User: The target is a lipocalin-like domain-containing protein from Flavihumibacter: MKKLFWLTITICFLGSCKKAIEKKKEDIVLDAMTNGQWYVHSFREGSKDITGDFAPYSFQFYRDGRVSALSEGSEDKGTWAADVDARTITSDFPNAADPVRKLNAAWKITDNSWDYVKAETTVQGIKNLLHLKKK

The starting binder is a nanobody: QVQLQESGGGLVQAGGSLRLSCVASGRNVSILTAVWFRQAPGKERKFVAAIIGSRTNYAESVKGRFTISRDNAKNTVHLQMNSLKPEDTAVYYCHSLISGTNLAYWGKGTQVTVSS

In silico complex, binder last:
Amino acid sequence: MKKLFWLTITICFLGSCKKAIEKKKEDIVLDAMTNGQWYVHSFREGSKDITGDFAPYSFQFYRDGRVSALSEGSEDKGTWAADVDARTITSDFPNAADPVRKLNAAWKITDNSWDYVKAETTVQGIKNLLHLKKK
Amino acid sequence: QVQLQESGGGLVQAGGSLRLSCVASGRNVSILTAVWFRQAPGKERKFVAAIIGSRTNYAESVKGRFTISRDNAKNTVHLQMNSLKPEDTAVYYCHSLISGTNLAYWGKGTQVTVSS
């Protein structure tokens, strides 16, 4: 009976299962981020709350890695990527002024759902806390 | 102190190739993202190509001709430019987010000149 060899062959495909799970996680993140627009619900720069500076902005993420910071009559173009294993979202708006420029970082995701993301980064010893929500 | 330095620019005939490099230097730093921009005289700086993680993106005008890649061992990002055209003439800038500082930096630029 070759049932044990069949089970062994099934076990040998476990690497393929990990790869499929990884791809599914990436697709879920892409779906969540690109569905609708986002706004900054809160931004703390160390002890300073600068959330109000972001009030004019909304953010549209695209599956091809583009992101737009939209304000009345203007657009700051940037790039973004998620790293599922590292639990980070990296964004970079190379030509943006503050406040959008303050989003140029690798953001470690601390909590998230379909309609919100909480993240943190440290810049020169100052911890920044970001809370994005869907509009 | 963190610095980005571009290299590999120069004069080349139309149809030729160049390979640009962007090297990050500093203590305990590595490139997280890299974006190439180019600026022709009197023009605004325009997006060329980006690499973030495993993802690459290209401006439509360079798709199929330019390839961005990363060499993590050398802390270097490359832009391979093939089938160069006179309209590719510009100063090329590297813009990179650096892990050691979590800040983005610009290089000083490298000139690419494509003669017809």

Where is the site?

Advisor: It lies mainly on the target's strands, around T79 to A81, T90 to D92, A105, A106 and T121 to V123, plus nearby loop residues such as D64, P94 and Q124. Numbering is sequential along each chain, with no antibody scheme. Every structure and outcome here is computed, and none is confirmed by experiment.

User: Is there any binding penalty from N102->D in the binder's CDR3?

Advisor: Yes, a penalty is predicted. The swap turns a neutral amide into a negatively charged group of similar size. Neither this variant nor the starting design can be placed reliably on the target, so contacts cannot explain it. The starting design remains the current lead.

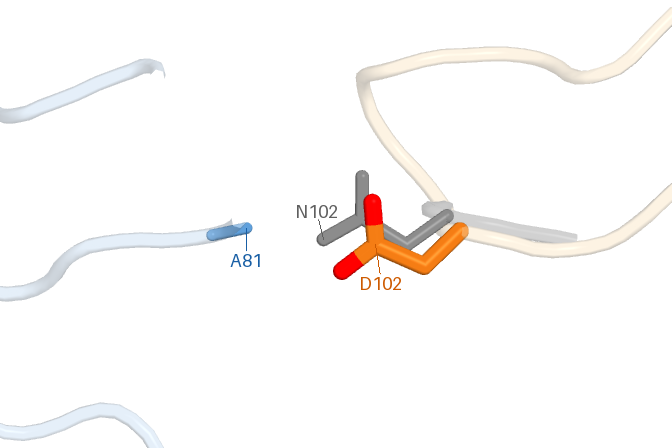
N102->D near target A81, with the old binder laid onto the new pose, the old side chain gray, the new one orange and the target blue. Dashes in these pictures mark polar contacts in a single prediction; the description keeps to bonds found in a majority of the models.

User: Is binding lost with L32->F in CDR1?

Advisor: Yes, predicted binding declines. A larger, flat ring replaces the branched leucine, but the binder's position stays uncertain and no particular clash can be blamed.

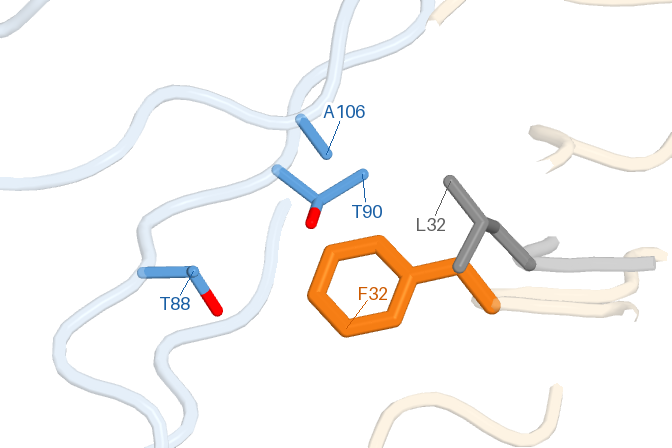
L32->F beside target T88, T90 and A106.

User: How does L32->R change binding?

Advisor: It erodes modelled binding. This puts a long, positively charged side chain in place of a hydrophobic one, again without a dependable structure to interpret.

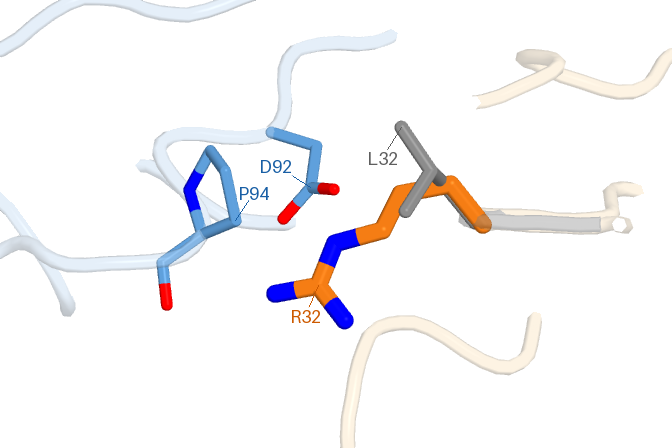
L32->R near target D92 and P94, with the old binder laid onto the new pose.

User: Relative to the current lead, is the L32->Y variant tighter or looser?

Advisor: Looser, by prediction. Tyrosine offers a ring and a hydroxyl, yet how the binder sits is still unresolved. Leucine has outperformed three larger replacements and stays.

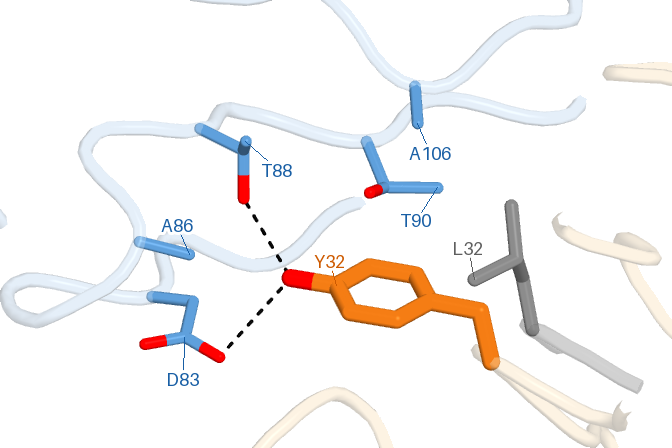
L32->Y among target D83, A86, T88, T90 and A106.

User: In which direction does L97->M in CDR3 push binding?

Advisor: Downward, in the predictions. Methionine is also hydrophobic, but unbranched and more flexible. With no trustworthy contacts the cause is unclear, and L97 is kept.

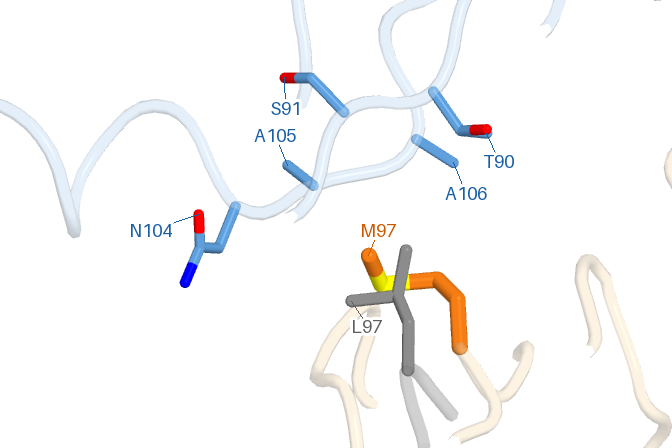
L97->M with target T90, S91, N104, A105 and A106.

User: L103->V in CDR3 would impair recognition of the target. True?

Advisor: Not true; recognition is predicted to improve. The binder now takes a well-defined position, with V103 resting against target Q124. The shorter side chain may fit more easily beside that loop, though there are no reliable leucine contacts to compare. This variant becomes the current lead.

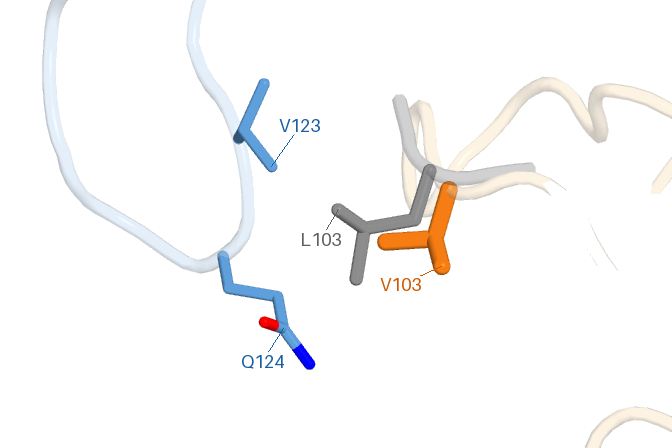
L103->V beside target V123 and Q124.

User: Does N102->V carry a binding penalty?

Advisor: Yes, a large predicted one. In the current lead, binder N102 hydrogen-bonds to target T121 and the backbone of T122. Valine's side chain can make neither bond, and the variant has no clear placement. Since aspartate also fares worse, the amide's ability to donate hydrogen bonds probably matters. N102 stays.

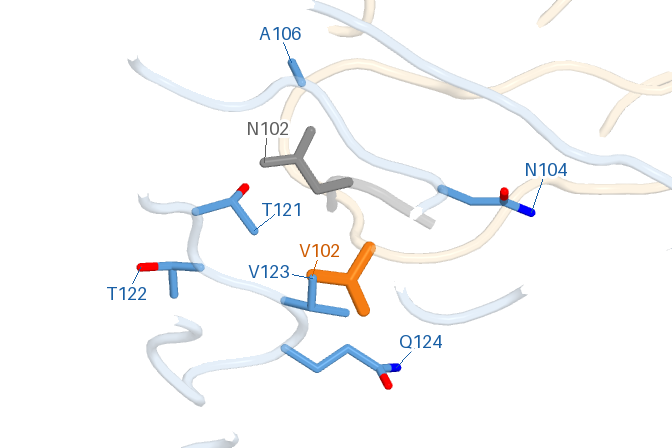
N102->V laid onto the earlier design's pose, near target A106, T121 and T122.

User: Do we lose binding with V35->Y in CDR1?

Advisor: No, a large gain is predicted. Binder V35 touches only target P94. Tyrosine keeps that contact, lies against target T79, and hydrogen-bonds to T79 and to the backbone of both T79 and D92. Elsewhere, binder R55 comes to rest on target D64. The longer side chain plausibly spans a gap to the strands, supplying both a packing surface and a polar tip. Y35 joins V103 in the current lead.

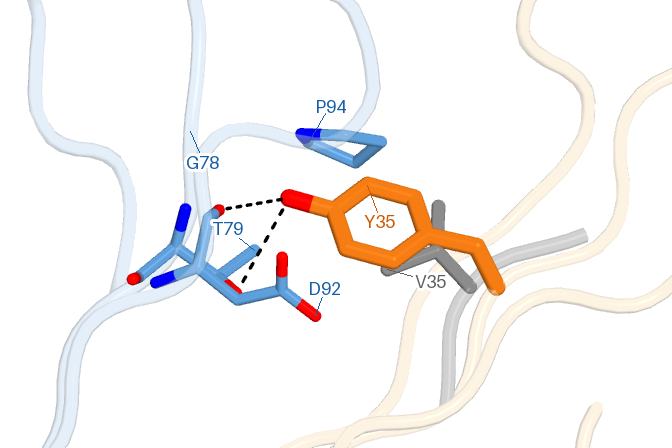
V35->Y with target G78, T79, D92 and P94.

User: Briefly, what does H95->Y in CDR3 do to binding?

Advisor: It boosts predicted binding. Both residues hydrogen-bond to target D92 and sit against D92 and P94, so the local contacts do not explain the gain. Further away, binder L32 picks up target A106, while binder R55, N57 and W106 lose their packing with target D64, R66 and P94, respectively. The larger ring may seat the binder a little differently. Y95 is carried forward.

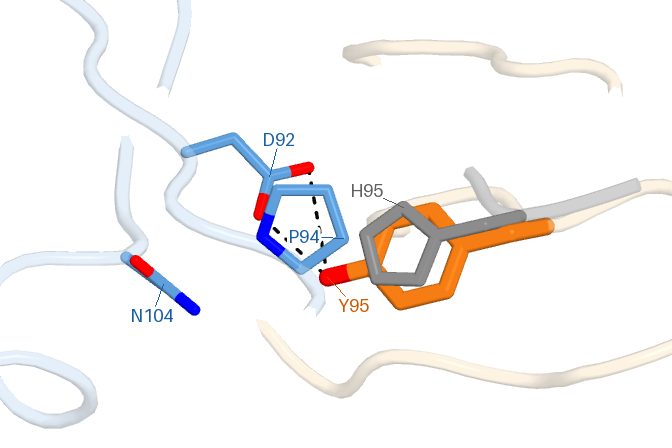
H95->Y with target D92, P94 and N104.

User: Is the variant with T33->S in CDR1 a tighter or a looser binder than the current lead?

Advisor: Neither; its expected affinity is about the same. Serine retains threonine's hydrogen bond and packing with target D92, and binder R55 regains its contact with target D64. Both side chains carry a hydroxyl, so threonine's extra methyl seems to add little. The current lead keeps T33.

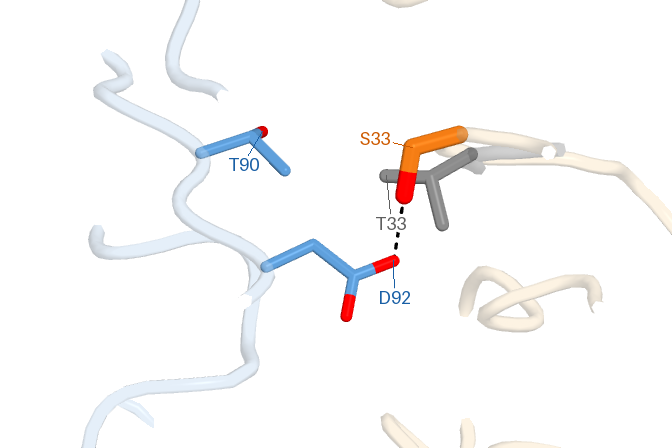
T33->S beside target T90 and D92.

User: Which way does L32->Q move binding?

Advisor: Sharply downward, as modelled. Binder L32 nestles against target T90 and A106, whereas with glutamine the whole arrangement becomes uncertain. A polar amide is probably a poor partner for the methyl groups of those residues. Hydrophobicity alone seems insufficient, however, given the earlier result with phenylalanine. L32 stays.

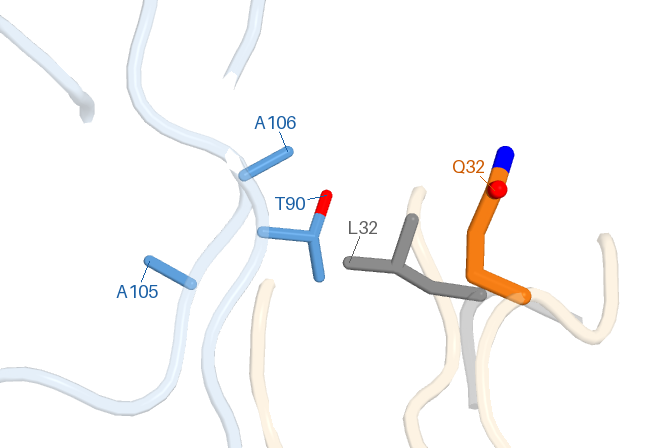
L32->Q laid onto the earlier design's pose, near target T90, A105 and A106.

User: L32->M/Y35->R/G53->K would impair recognition. Is that true?

Advisor: True, recognition is predicted to suffer greatly. In the current lead, binder L32 meets target T90 and A106, binder Y35 engages target T79, D92 and P94, and G53 in CDR2 has no consistent contact. The variant cannot be positioned with confidence. Losing the tyrosine is a plausible cause, but the swaps also reshape position 32 and add two positive charges, so none can be singled out. All three are dropped.

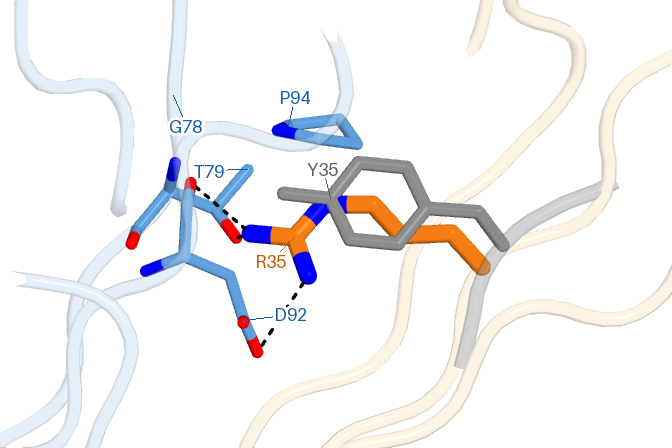
Y35->R with target G78, T79, D92 and P94.

User: Any penalty from I31->M in CDR1?

Advisor: None is predicted, and no bonus either. Neither side chain keeps in steady touch with the target, which may be why exchanging one hydrophobic residue for another makes so little difference. The current lead is unchanged.

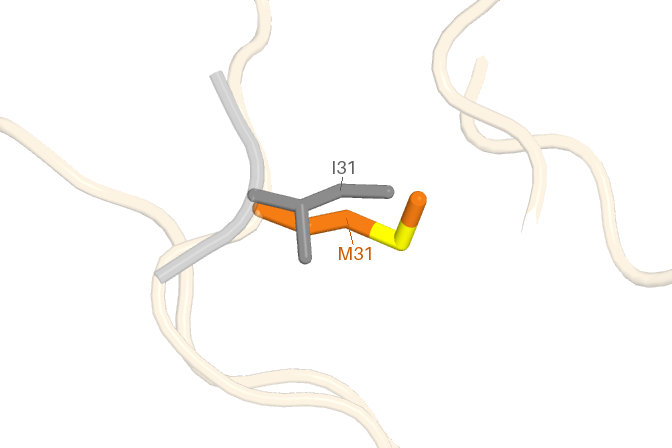
I31->M, with no target residue close enough to be drawn.

User: Is binding lost with I31->M/R55->Y/T101->D?

Advisor: No, the prediction is a gain. In CDR2, binder R55 forms a salt bridge with target E26, hydrogen-bonds to the backbone of R63 and touches G65. Tyrosine gives up those polar links and lies across target D64, G65 and A81, while binder N57 recovers its packing with target R66. Binder position 31 still lacks a steady contact, and position 101 in CDR3 only grazes target T122, V123 and Q124, before and after.

A flat ring could suit the surface left open by glycine and alanine, and I31->M alone is about neutral. Still, neither of the other swaps is isolated, so the gain belongs to the combination. All three enter the current lead.

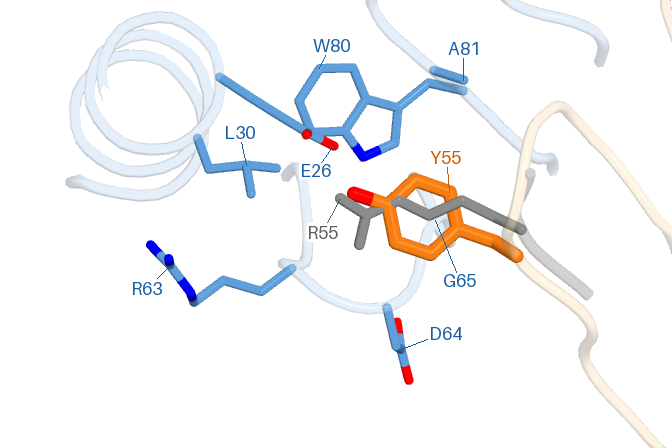
R55->Y with target E26, R63, D64, G65 and A81.

User: In short, how does Y95->F affect binding?

Advisor: It severely weakens predicted binding. Binder Y95 hydrogen-bonds to target D92 and presses against D92 and P94. Phenylalanine lacks only the hydroxyl, yet the binder no longer has a well-defined position. That suggests the bond to D92 is important, and fits with histidine, which also makes it, supporting a defined complex. Y95 stays.

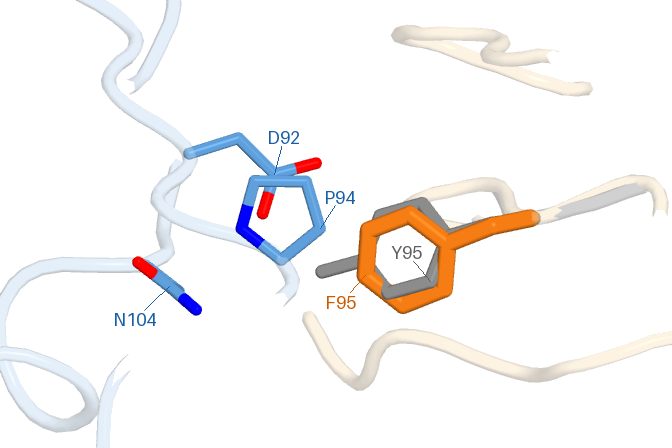
Y95->F laid onto the earlier design's pose, near target D92, P94 and N104.

User: Against the current lead, does the Y35->I variant bind more tightly or more loosely?

Advisor: Much more loosely, by prediction. Isoleucine merely brushes target D92 and P94, losing tyrosine's hydrogen bonds and its packing with target T79. Binder F37 also parts from target N95, and binder N57 stops packing against target R66. Like the original valine, isoleucine appears too short, and it has no polar group to offer. Y35 stays.

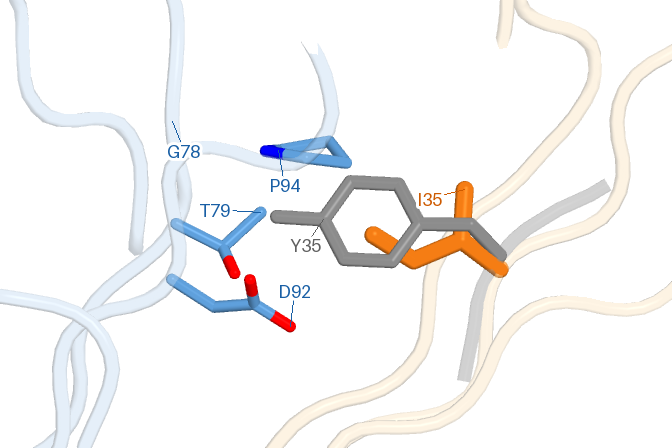
Y35->I with target G78, T79, D92 and P94.

User: Which design comes out best overall?

Advisor: The one carrying I31->M/V35->Y/R55->Y/H95->Y/T101->D/L103->V. It is predicted to bind far better than the starting design, and its interface is modelled with confidence.

Its sequence is: QVQLQESGGGLVQAGGSLRLSCVASGRNVSMLTAYWFRQAPGKERKFVAAIIGSYTNYAESVKGRFTISRDNAKNTVHLQMNSLKPEDTAVYYCYSLISGDNVAYWGKGTQVTVSS

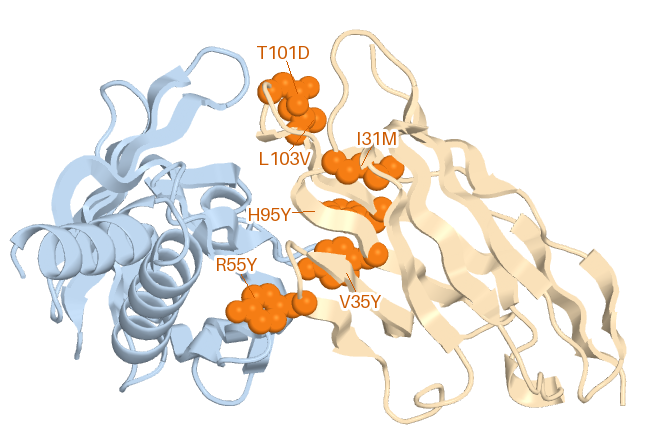
The whole final complex, with the target pale blue, the binder pale orange and the side chains that differ from the start as orange spheres.

User: What does this target want from a binder?

Advisor: The predictions favor side chains that both pack and hydrogen-bond around target T79, D92 and P94. Binder positions 35 and 95 do best with tyrosine, the first bonding to T79 and the strand backbone, the second to D92. Binder position 33 also bonds to D92 and accepts threonine or serine.

Next to that core, they favor leucine at binder position 32, against target T90 and A106, and at 97, against target D92, N104 and A105. Asparagine suits position 102, where it bonds to target T121 and the backbone of A106 and T122, and a compact valine suits 103, beside target Q124.

In CDR2, Y55 covers target D64, G65 and A81, though its support comes only from a combined swap. Binder I52 lies on target T79 to A81 and T90, binder N57 bonds to the backbone of target D64, and framework F37 meets target P94 and N95; no alternatives are tested at those three positions.

The predictions argue against short aliphatic residues at binder position 35, removing the hydroxyl at 95, replacing the amide at 102, methionine at 97, and aromatic, polar or positively charged residues at 32.